Engineer: The target is an ABC transporter ATP-binding protein from Erysipelothrix.

Target sequence: MKSILKLENMDFSYSKNNILESVSFAIDEGDFVALTGANGSGKSTLLKVILGFEKAQSGTVTLLDEPIDAFSQFDDIGYVPQGGLLGVADFPATSLEIVMLRLSKGSFFNFYNKSRKKRALEALERVGMEAYASEMINNLSGGQLQRVLIARELIVEPKVLFLDEPTNGLDQEAIRNLYQLLEKLNQDQKMTIVMVTHNLDHDVQKINRIFEVKDRKVQEVKTHV

Starting minibinder sequence: MTLKEVFDENYELGEHVILRFSKFMELLKEGAPKKEVKQAFDDFIEAANFFKRQVEESLKRLN

A model of the two together, with the target as the first chain:
């Protein structure tokens, strides 16, 4: 229907190395998209450019009808980075606390309240983790932690969810359960989902568009619908 | 390592400390059971101690 993300003639390099050249494509509202490619192909870099964490050398990136350089709709997007949290091992937080951190805007003394706790518990329920709300995240399986990280982003009810290598480190059963969750979010909520992965599992039948990152280019490939 | 990088890698931990402090203060204000108030305080101190150690590690790498 309506374009939610559009790249036009985008070029990106780190100092000495061209990573992406003349990249043009668009993602529509309600799409379930895979961005694929070999490790080192630039697919995570592409996601960082899309989200404005890296600045393109030329071309345009438009997200939710705003240029990414002036983007202001941060509560309308969800982002689950590769490796999950802060890169800090043993982050001393419960599942509930992790989800509540997404609502850090506003009052210093009103950060924790019953309304925010209720919203966070509801977000955990949407990912099937309500029973683990008081569980420390370092006690969770990789698949359970991934669901908690998704719940953290869901609490703001985003229009688009970006996931960077969300199946990495998960066993096959956890991968299937994750895809089932993402398919439900896409179908039931019409949420646009953009998933970066180096190894696309063919069990996911509802991915409707696949883009391959290869040789510094991005090309849409044939998909199963 | 730059001061911005120290900020970026410790920011969410700082927010976590604030979240636990806020819970402690809310329970105190509401007159919650003594055991719950004490647990919330201990949880806040735990997060604060972890945050302190992580900031100290980051500052060792500051240029």
């Amino acid at each position: 229907m309506k374009s939610i993300l559009k790249l036009e003639n985008m070029d990106f390099s780190y100092s000495k190395n061209n990573i992406l050249e003349s990249v043009s494509f668009a993602i529509d509202e309600g799409d379930f998209v895979a961005l694929t490619g070999a490790n080192g192909s630039g697919k995570s870099t592409l996601l960082k450019v899309i989200l404005g964490f890296e600045k393109a050398q030329s071309g345009t990136v438009t997200l939710l009808d705003e240029p990414i350089d002036a983007f202001s709709q941060f509560d309308d997007i969800g982002y689950v980075p590769q490796g999950g949290l802060l890169g800090v091992a043993d982050f001393p937080a419960t599942s509930l606390e992790i989800v509540m951190l997404r609502l850090s805007k506003g009052s210093f003394f009103n950060f924790y309240n019953k309304s925010r706790k209720k919203r966070a518990l509801e977000a955990l329920e949407r990912v099937g983790m309500e029973a683990y709300a008081s569980e420390m995240i370092n006690n969770l399986s990789g698949g359970q932690l991934q669901r908690v990280l998704i719940a953290r982003e869901l609490i703001v009810e985003p229009k688009v969810l970006f996931l960077d290598e969300p199946t990495n480190g998960l066993d096959q059963e956890a991968i299937r359960n994750l895809y089932q969750l993402l398919e439900k979010l896409n179908q039931d909520q019409k949420m646009t989902i953009v998933m970066v992965t180096h190894n696309l599992d063919h069990d996911v039948q509802k991915i409707n568009r696949i883009f391959e990152v290869k040789d510094r280019k991005v090309q849409e490939v044939k998909t199963h619908v | 390592m730059t001061l911005k990088e120290v900020f970026d890698e410790n920011y969410e931990l700082g927010e976590h400390v604030i979240l636990r402090f806020s819970k402690f203060m809310e329970l105190l204000k509401e007159g919650a059971p003594k055991k719950e108030v004490k647990q919330a305080f201990d949880d806040f101190i735990e997060a604060a101690n972890f945050f302190k150690r992580q900031v100290e590690e980051s500052l060792k790498r500051l240029n």

Analyst: All structures and binding effects discussed here are computed predictions, not experimental findings.

Engineer: The first design is E15L. What does it replace, and how does it fare?

Analyst: E15, on binder helix 2, forms a hydrogen bond with target S104. With leucine there, predicted binding is improved. L15 gives up the hydrogen bond but stays against S104 and also reaches target F111. A nonpolar side chain probably suits the neighborhood of that aromatic ring better than a charged one. This design becomes the parent sequence.

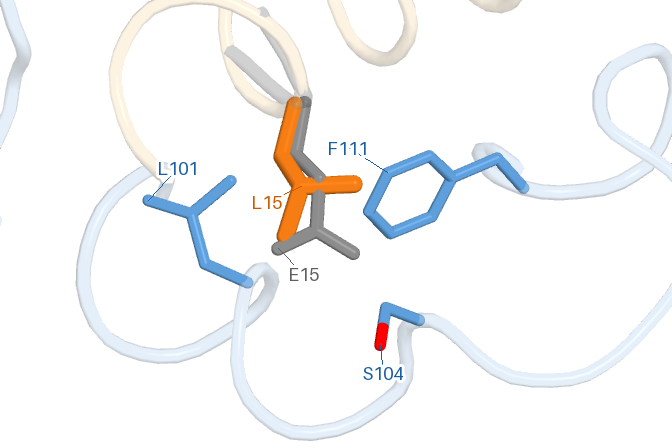
E15L beside target L101, S104 and F111, with the old side chain in gray, the new one in orange and target residues in blue. These views use one predicted model apiece and draw its polar contacts as dashes; the text goes by what most predictions agree on, which may be fewer bonds.

Engineer: What about adding a hydroxyl group with F7Y?

Analyst: F7 sits on binder helix 1 and has no consistent contact with the target. Predicted binding is unchanged. The tyrosine finds no lasting partner either, so its hydroxyl seems to have nothing to contribute in this design. The parent sequence keeps F7.

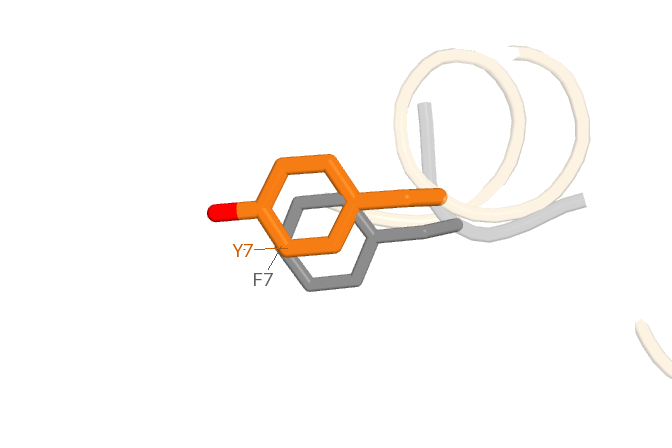
F7Y, with no target residue near enough to be drawn.

Engineer: How does E12W compare with the parent sequence?

Analyst: E12, on binder helix 2, makes a salt bridge with target R152. The mutation is a predicted gain. The salt bridge disappears, and the tryptophan lies against target L101 and R102. Covering nonpolar surface is plausibly worth more here than a charge pair that must compete with water. W12 joins L15 in the parent sequence.

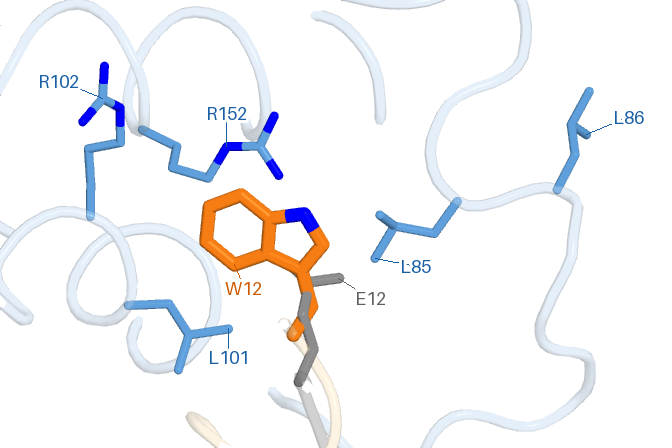
E12W among target L85, L86, L101, R102 and R152.

Engineer: Farther along helix 2, what does E30I do?

Analyst: Binder E30 only grazes target K114. Isoleucine is predicted to be tolerated, with no real advantage, and is not kept. It has no regular target contact. Elsewhere, binder F7 meets target F53 and binder Y11 hydrogen-bonds to target S104, while binder E26 leaves target Y112. These shifts add up to no clear effect.

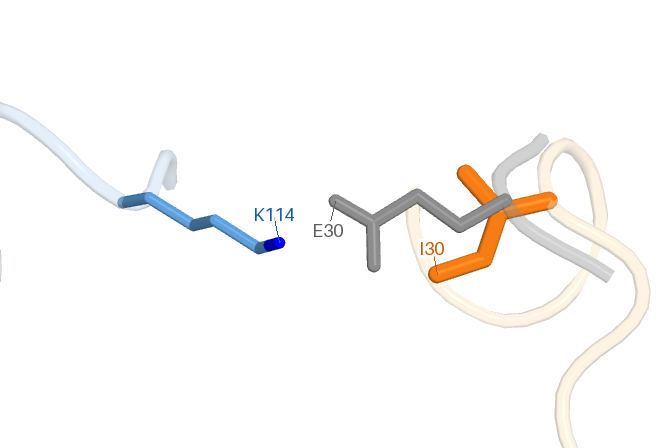
E30I near target K114.

Engineer: And N63Q, at the binder's C-terminus?

Analyst: N63 is a loop residue that does not engage the target in any sustained way. The predicted effect is neutral. Glutamine is similarly unengaged, as might be expected from lengthening an amide side chain outside the interface. Binder E26 loses its contact with target Y112, at no apparent cost. N63 stays.

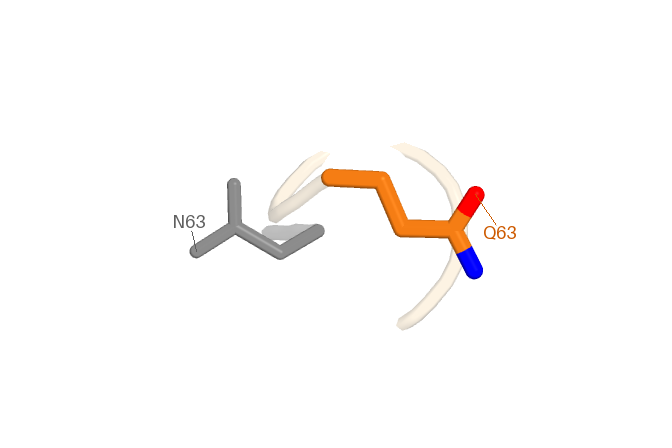
N63Q, with no target residue within drawing distance.

Engineer: What happens when K23M removes a positive charge?

Analyst: K23, on binder helix 2, rests against target Y112. The mutation leaves predicted binding about where it is. Methionine rests against the same ring, which suggests that the contact relies on the nonpolar stretch of the side chain more than on its charge. The parent sequence retains K23.

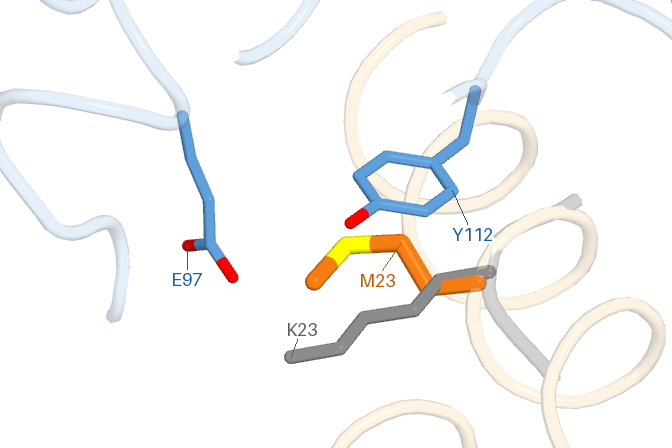
K23M with target E97 and Y112.

Engineer: How about E30Q, which swaps an acid for an amide?

Analyst: The binder's glutamate has just that marginal contact with target K114, and predicted binding is unchanged without it. Q30 holds no stable contact. Binder F7 again meets target F53, with no evident benefit, and the mutation is not carried forward.

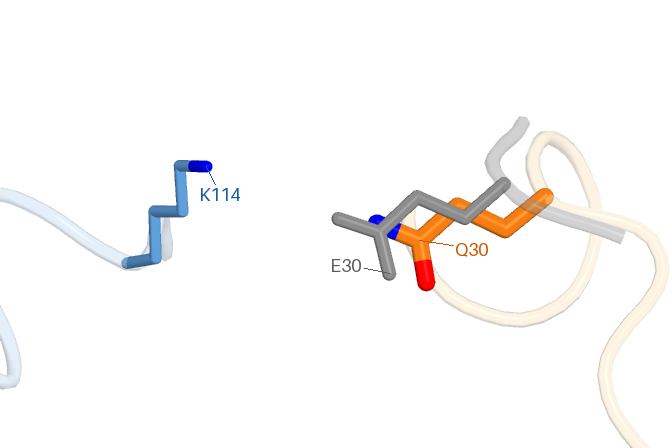
E30Q alongside target K114.

Engineer: What does an aromatic side chain do in E26Y?

Analyst: E26, on binder helix 2, leans on target Y112. The result is neither a predicted gain nor a loss. Tyrosine keeps that contact and extends to target N113 and K114. Touching more residues does not necessarily help, perhaps because these added neighbors are polar and offer little hydrophobic surface to bury. E26 remains.

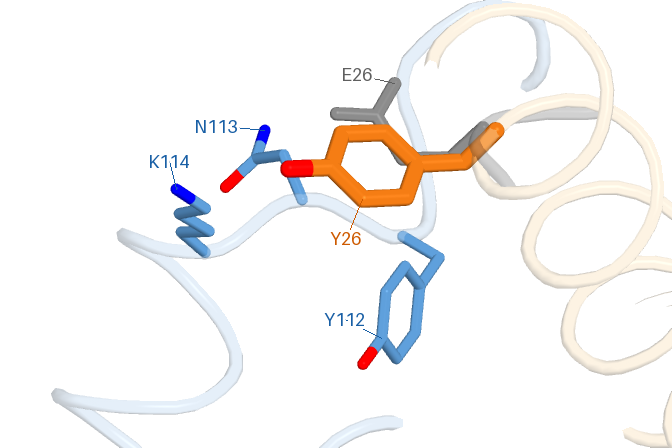
E26Y next to target Y112, N113 and K114.

Engineer: The next design combines H16Y/K23W. What do those positions touch, and what is the result?

Analyst: Both are on binder helix 2. H16 nestles among target F91, P92, A93, E97 and L101 and hydrogen-bonds to E97, while K23 contacts target Y112. Together the mutations are predicted to be damaging, and neither is kept.

Y16 retains most of the histidine's neighbors but loses L101 and the bond to E97, bonding to the P92 backbone instead. W23 still meets Y112. Binder W12 picks up target F91, but binder R20 loses its own hydrogen bond to the P92 backbone, and binder S22 and E26 no longer lie against Y112. The larger rings may disturb a closely fitted network, although this pair cannot show which mutation is responsible.

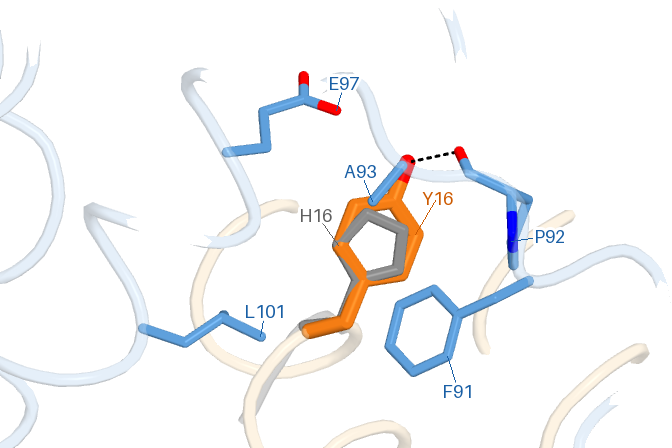
H16Y surrounded by target F91, P92, A93, E97 and L101.

Engineer: Back at position 30, how does E30L fare?

Analyst: Binder E30 still only brushes target K114, and leucine is predicted to be tolerated. L30 has no persistent target partner, and the contact between binder F7 and target F53 reappears. With isoleucine, glutamine and leucine all behaving like glutamate, this position seems to contribute little. The parent sequence stays as it is.

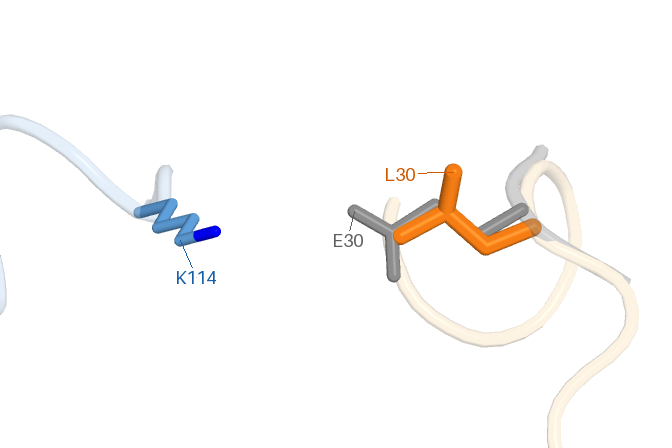
E30L shown with target K114.

Engineer: What if E26D shortens the side chain at position 26?

Analyst: Binder E26 reaches target Y112 in the parent sequence. With aspartate, predicted binding holds level. The shorter side chain only skims the ring, supporting the idea that this contact is dispensable. The mutation is not adopted.

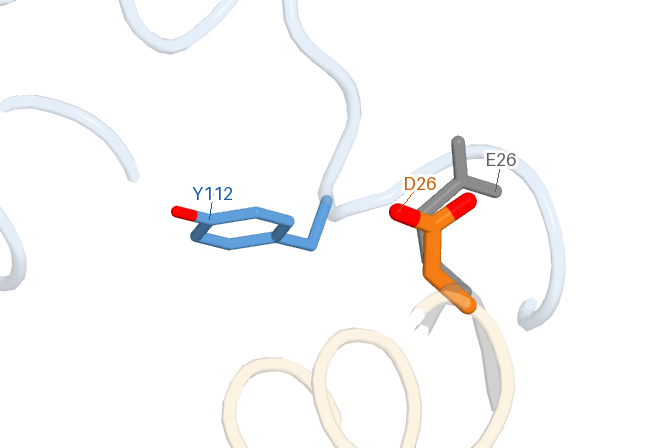
E26D beside target Y112.

Engineer: And L19S?

Analyst: L19, in the middle of binder helix 2, fits among target E97, M100, L101, F111 and Y112. Predicted binding is reduced. Serine makes only faint contact with L101 and Y112, and nearby binder H16 trades its hydrogen bond to target E97 for one to the target P92 backbone. A small polar side chain probably leaves this largely hydrophobic pocket underfilled. L19 is retained.

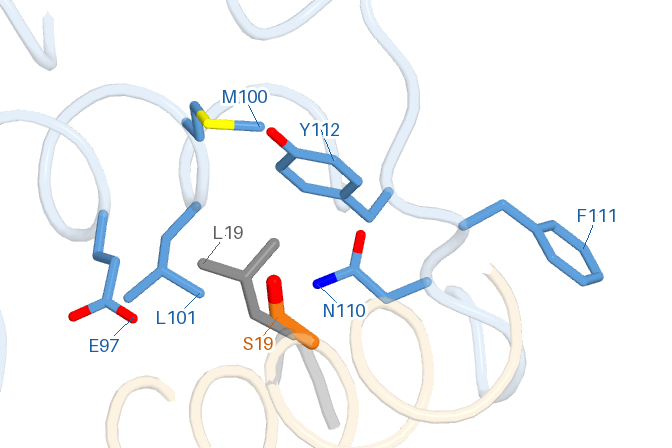
L19S amid target E97, M100, L101, N110, F111 and Y112.

Engineer: What comes of the pair F7Y/W12I?

Analyst: In the parent sequence, F7 on helix 1 has no consistent target contact, and W12 on helix 2 lies against target L101 and R102. The combination is predicted to be advantageous and becomes the new parent sequence.

Y7 now sits against target Y79, L85 and E153, with hydrogen bonds to E153 and the Y79 backbone. I12 contacts target L85 and L86, a different hydrophobic patch from the one tryptophan uses. Binder L3 also gains target F53, and binder E9 meets target L86 and hydrogen-bonds to the backbone of target G87.

The smaller residue at position 12 may let the binder settle so that helix 1 engages. F7Y alone is neutral in the predictions when position 12 is glutamate, and W12I never appears alone, so the credit belongs to the pair.

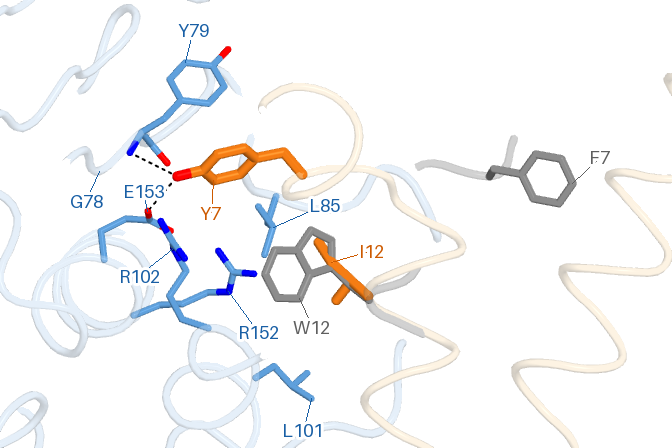
F7Y/W12I, with the old binder overlaid on the new pose, near target G78, Y79, L85, L101, R102, R152 and E153.

Engineer: From that parent sequence, what does L13P/E26N do?

Analyst: Both are on binder helix 2, where L13 touches target F91 and E26 now has no dependable target contact. This is a large predicted loss, and both mutations are dropped. P13 scarcely reaches target L86 and F91. N26 hydrogen-bonds to the target Y112 backbone and binder I12 gains F91, but binder M1 loses target F74, and binder L3 loses target L51 and F53.

Proline is the likelier cause, since it cannot donate the backbone hydrogen bond a helix needs, and other substitutions at position 26 are predicted to be tolerated. That remains an inference, because neither mutation appears separately.

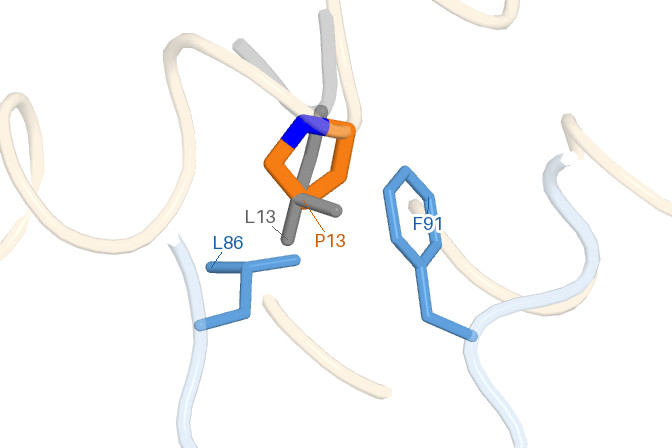
L13P with target L86 and F91.

Engineer: What is the effect of L3A?

Analyst: L3, on binder helix 1, tucks into a hydrophobic cluster of target L51, F53, F74 and I77. Alanine reduces predicted binding. It still touches F53 and F74 but misses L51 and I77, and binder V6 also loses F74. The cluster appears to need a longer nonpolar side chain to fill it, so L3 stays.

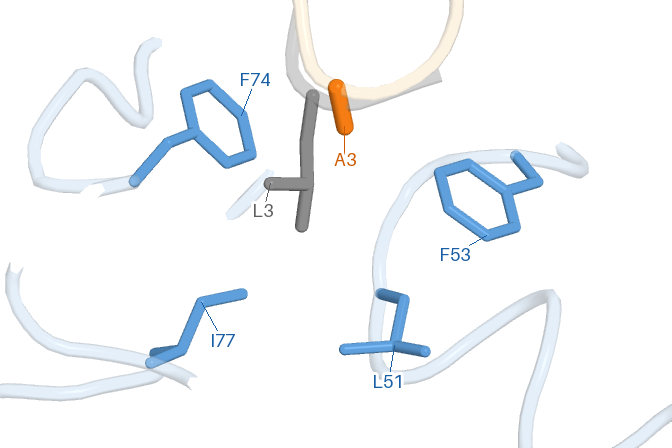
L3A among target L51, F53, F74 and I77.

Engineer: And K4R, at the neighboring position?

Analyst: K4, also on binder helix 1, lies along target F53. Predicted binding is essentially unchanged. Arginine preserves the contact and adds a hydrogen bond to the F53 backbone, and the contacts alone do not explain why that brings no benefit. The parent sequence keeps K4.

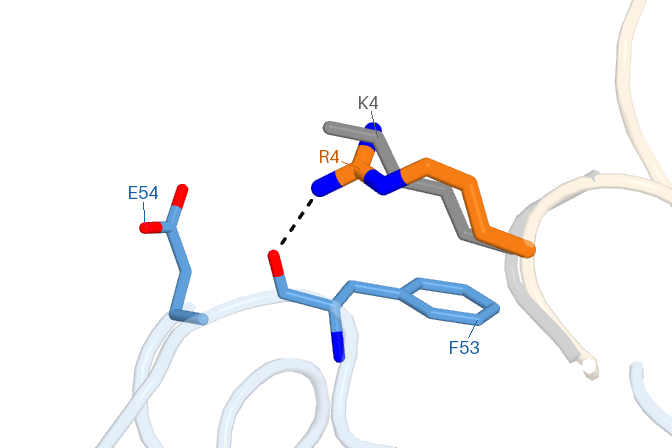
K4R near target F53 and E54.

Engineer: Which design ranks highest overall?

Analyst: The one carrying F7Y/E12I/E15L relative to the start. Its predicted binding is greatly improved over the starting design, and its interface is modelled with confidence.

Final sequence: MTLKEVYDENYILGLHVILRFSKFMELLKEGAPKKEVKQAFDDFIEAANFFKRQVEESLKRLN

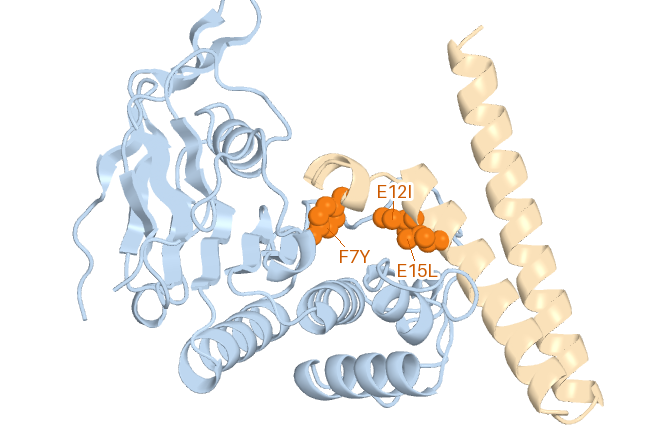
The whole final complex, with the target in pale blue, the binder in pale orange and the side chains that differ from the start as orange spheres.

Engineer: So what does this target want from a binder?

Analyst: The predictions favor a hydrophobic face on helix 2, supported by well-placed polar groups. That means leucine at binder position 19 for the pocket around target M100, L101, F111 and Y112, leucine at 15 beside target F111, and a nonpolar residue at 12. The best combination pairs I12, against target L85 and L86, with Y7 on helix 1, bonding to target Y79 and E153. Helix 1 also does better with leucine than alanine at position 3, facing the cluster around target F53 and F74.

The favored design keeps binder H16 and R20 bonded to target E97, and binder L13 against target F91. Binder I18, S22 and F50 also line the modelled interface, though no mutation probes them.

The predictions argue against shrinking L3 or L19 and, less directly, against proline within helix 2 or enlarging positions 16 and 23 together. The single mutations at binder positions 4, 23, 26, 30 and 63 make little predicted difference, even when they add contacts.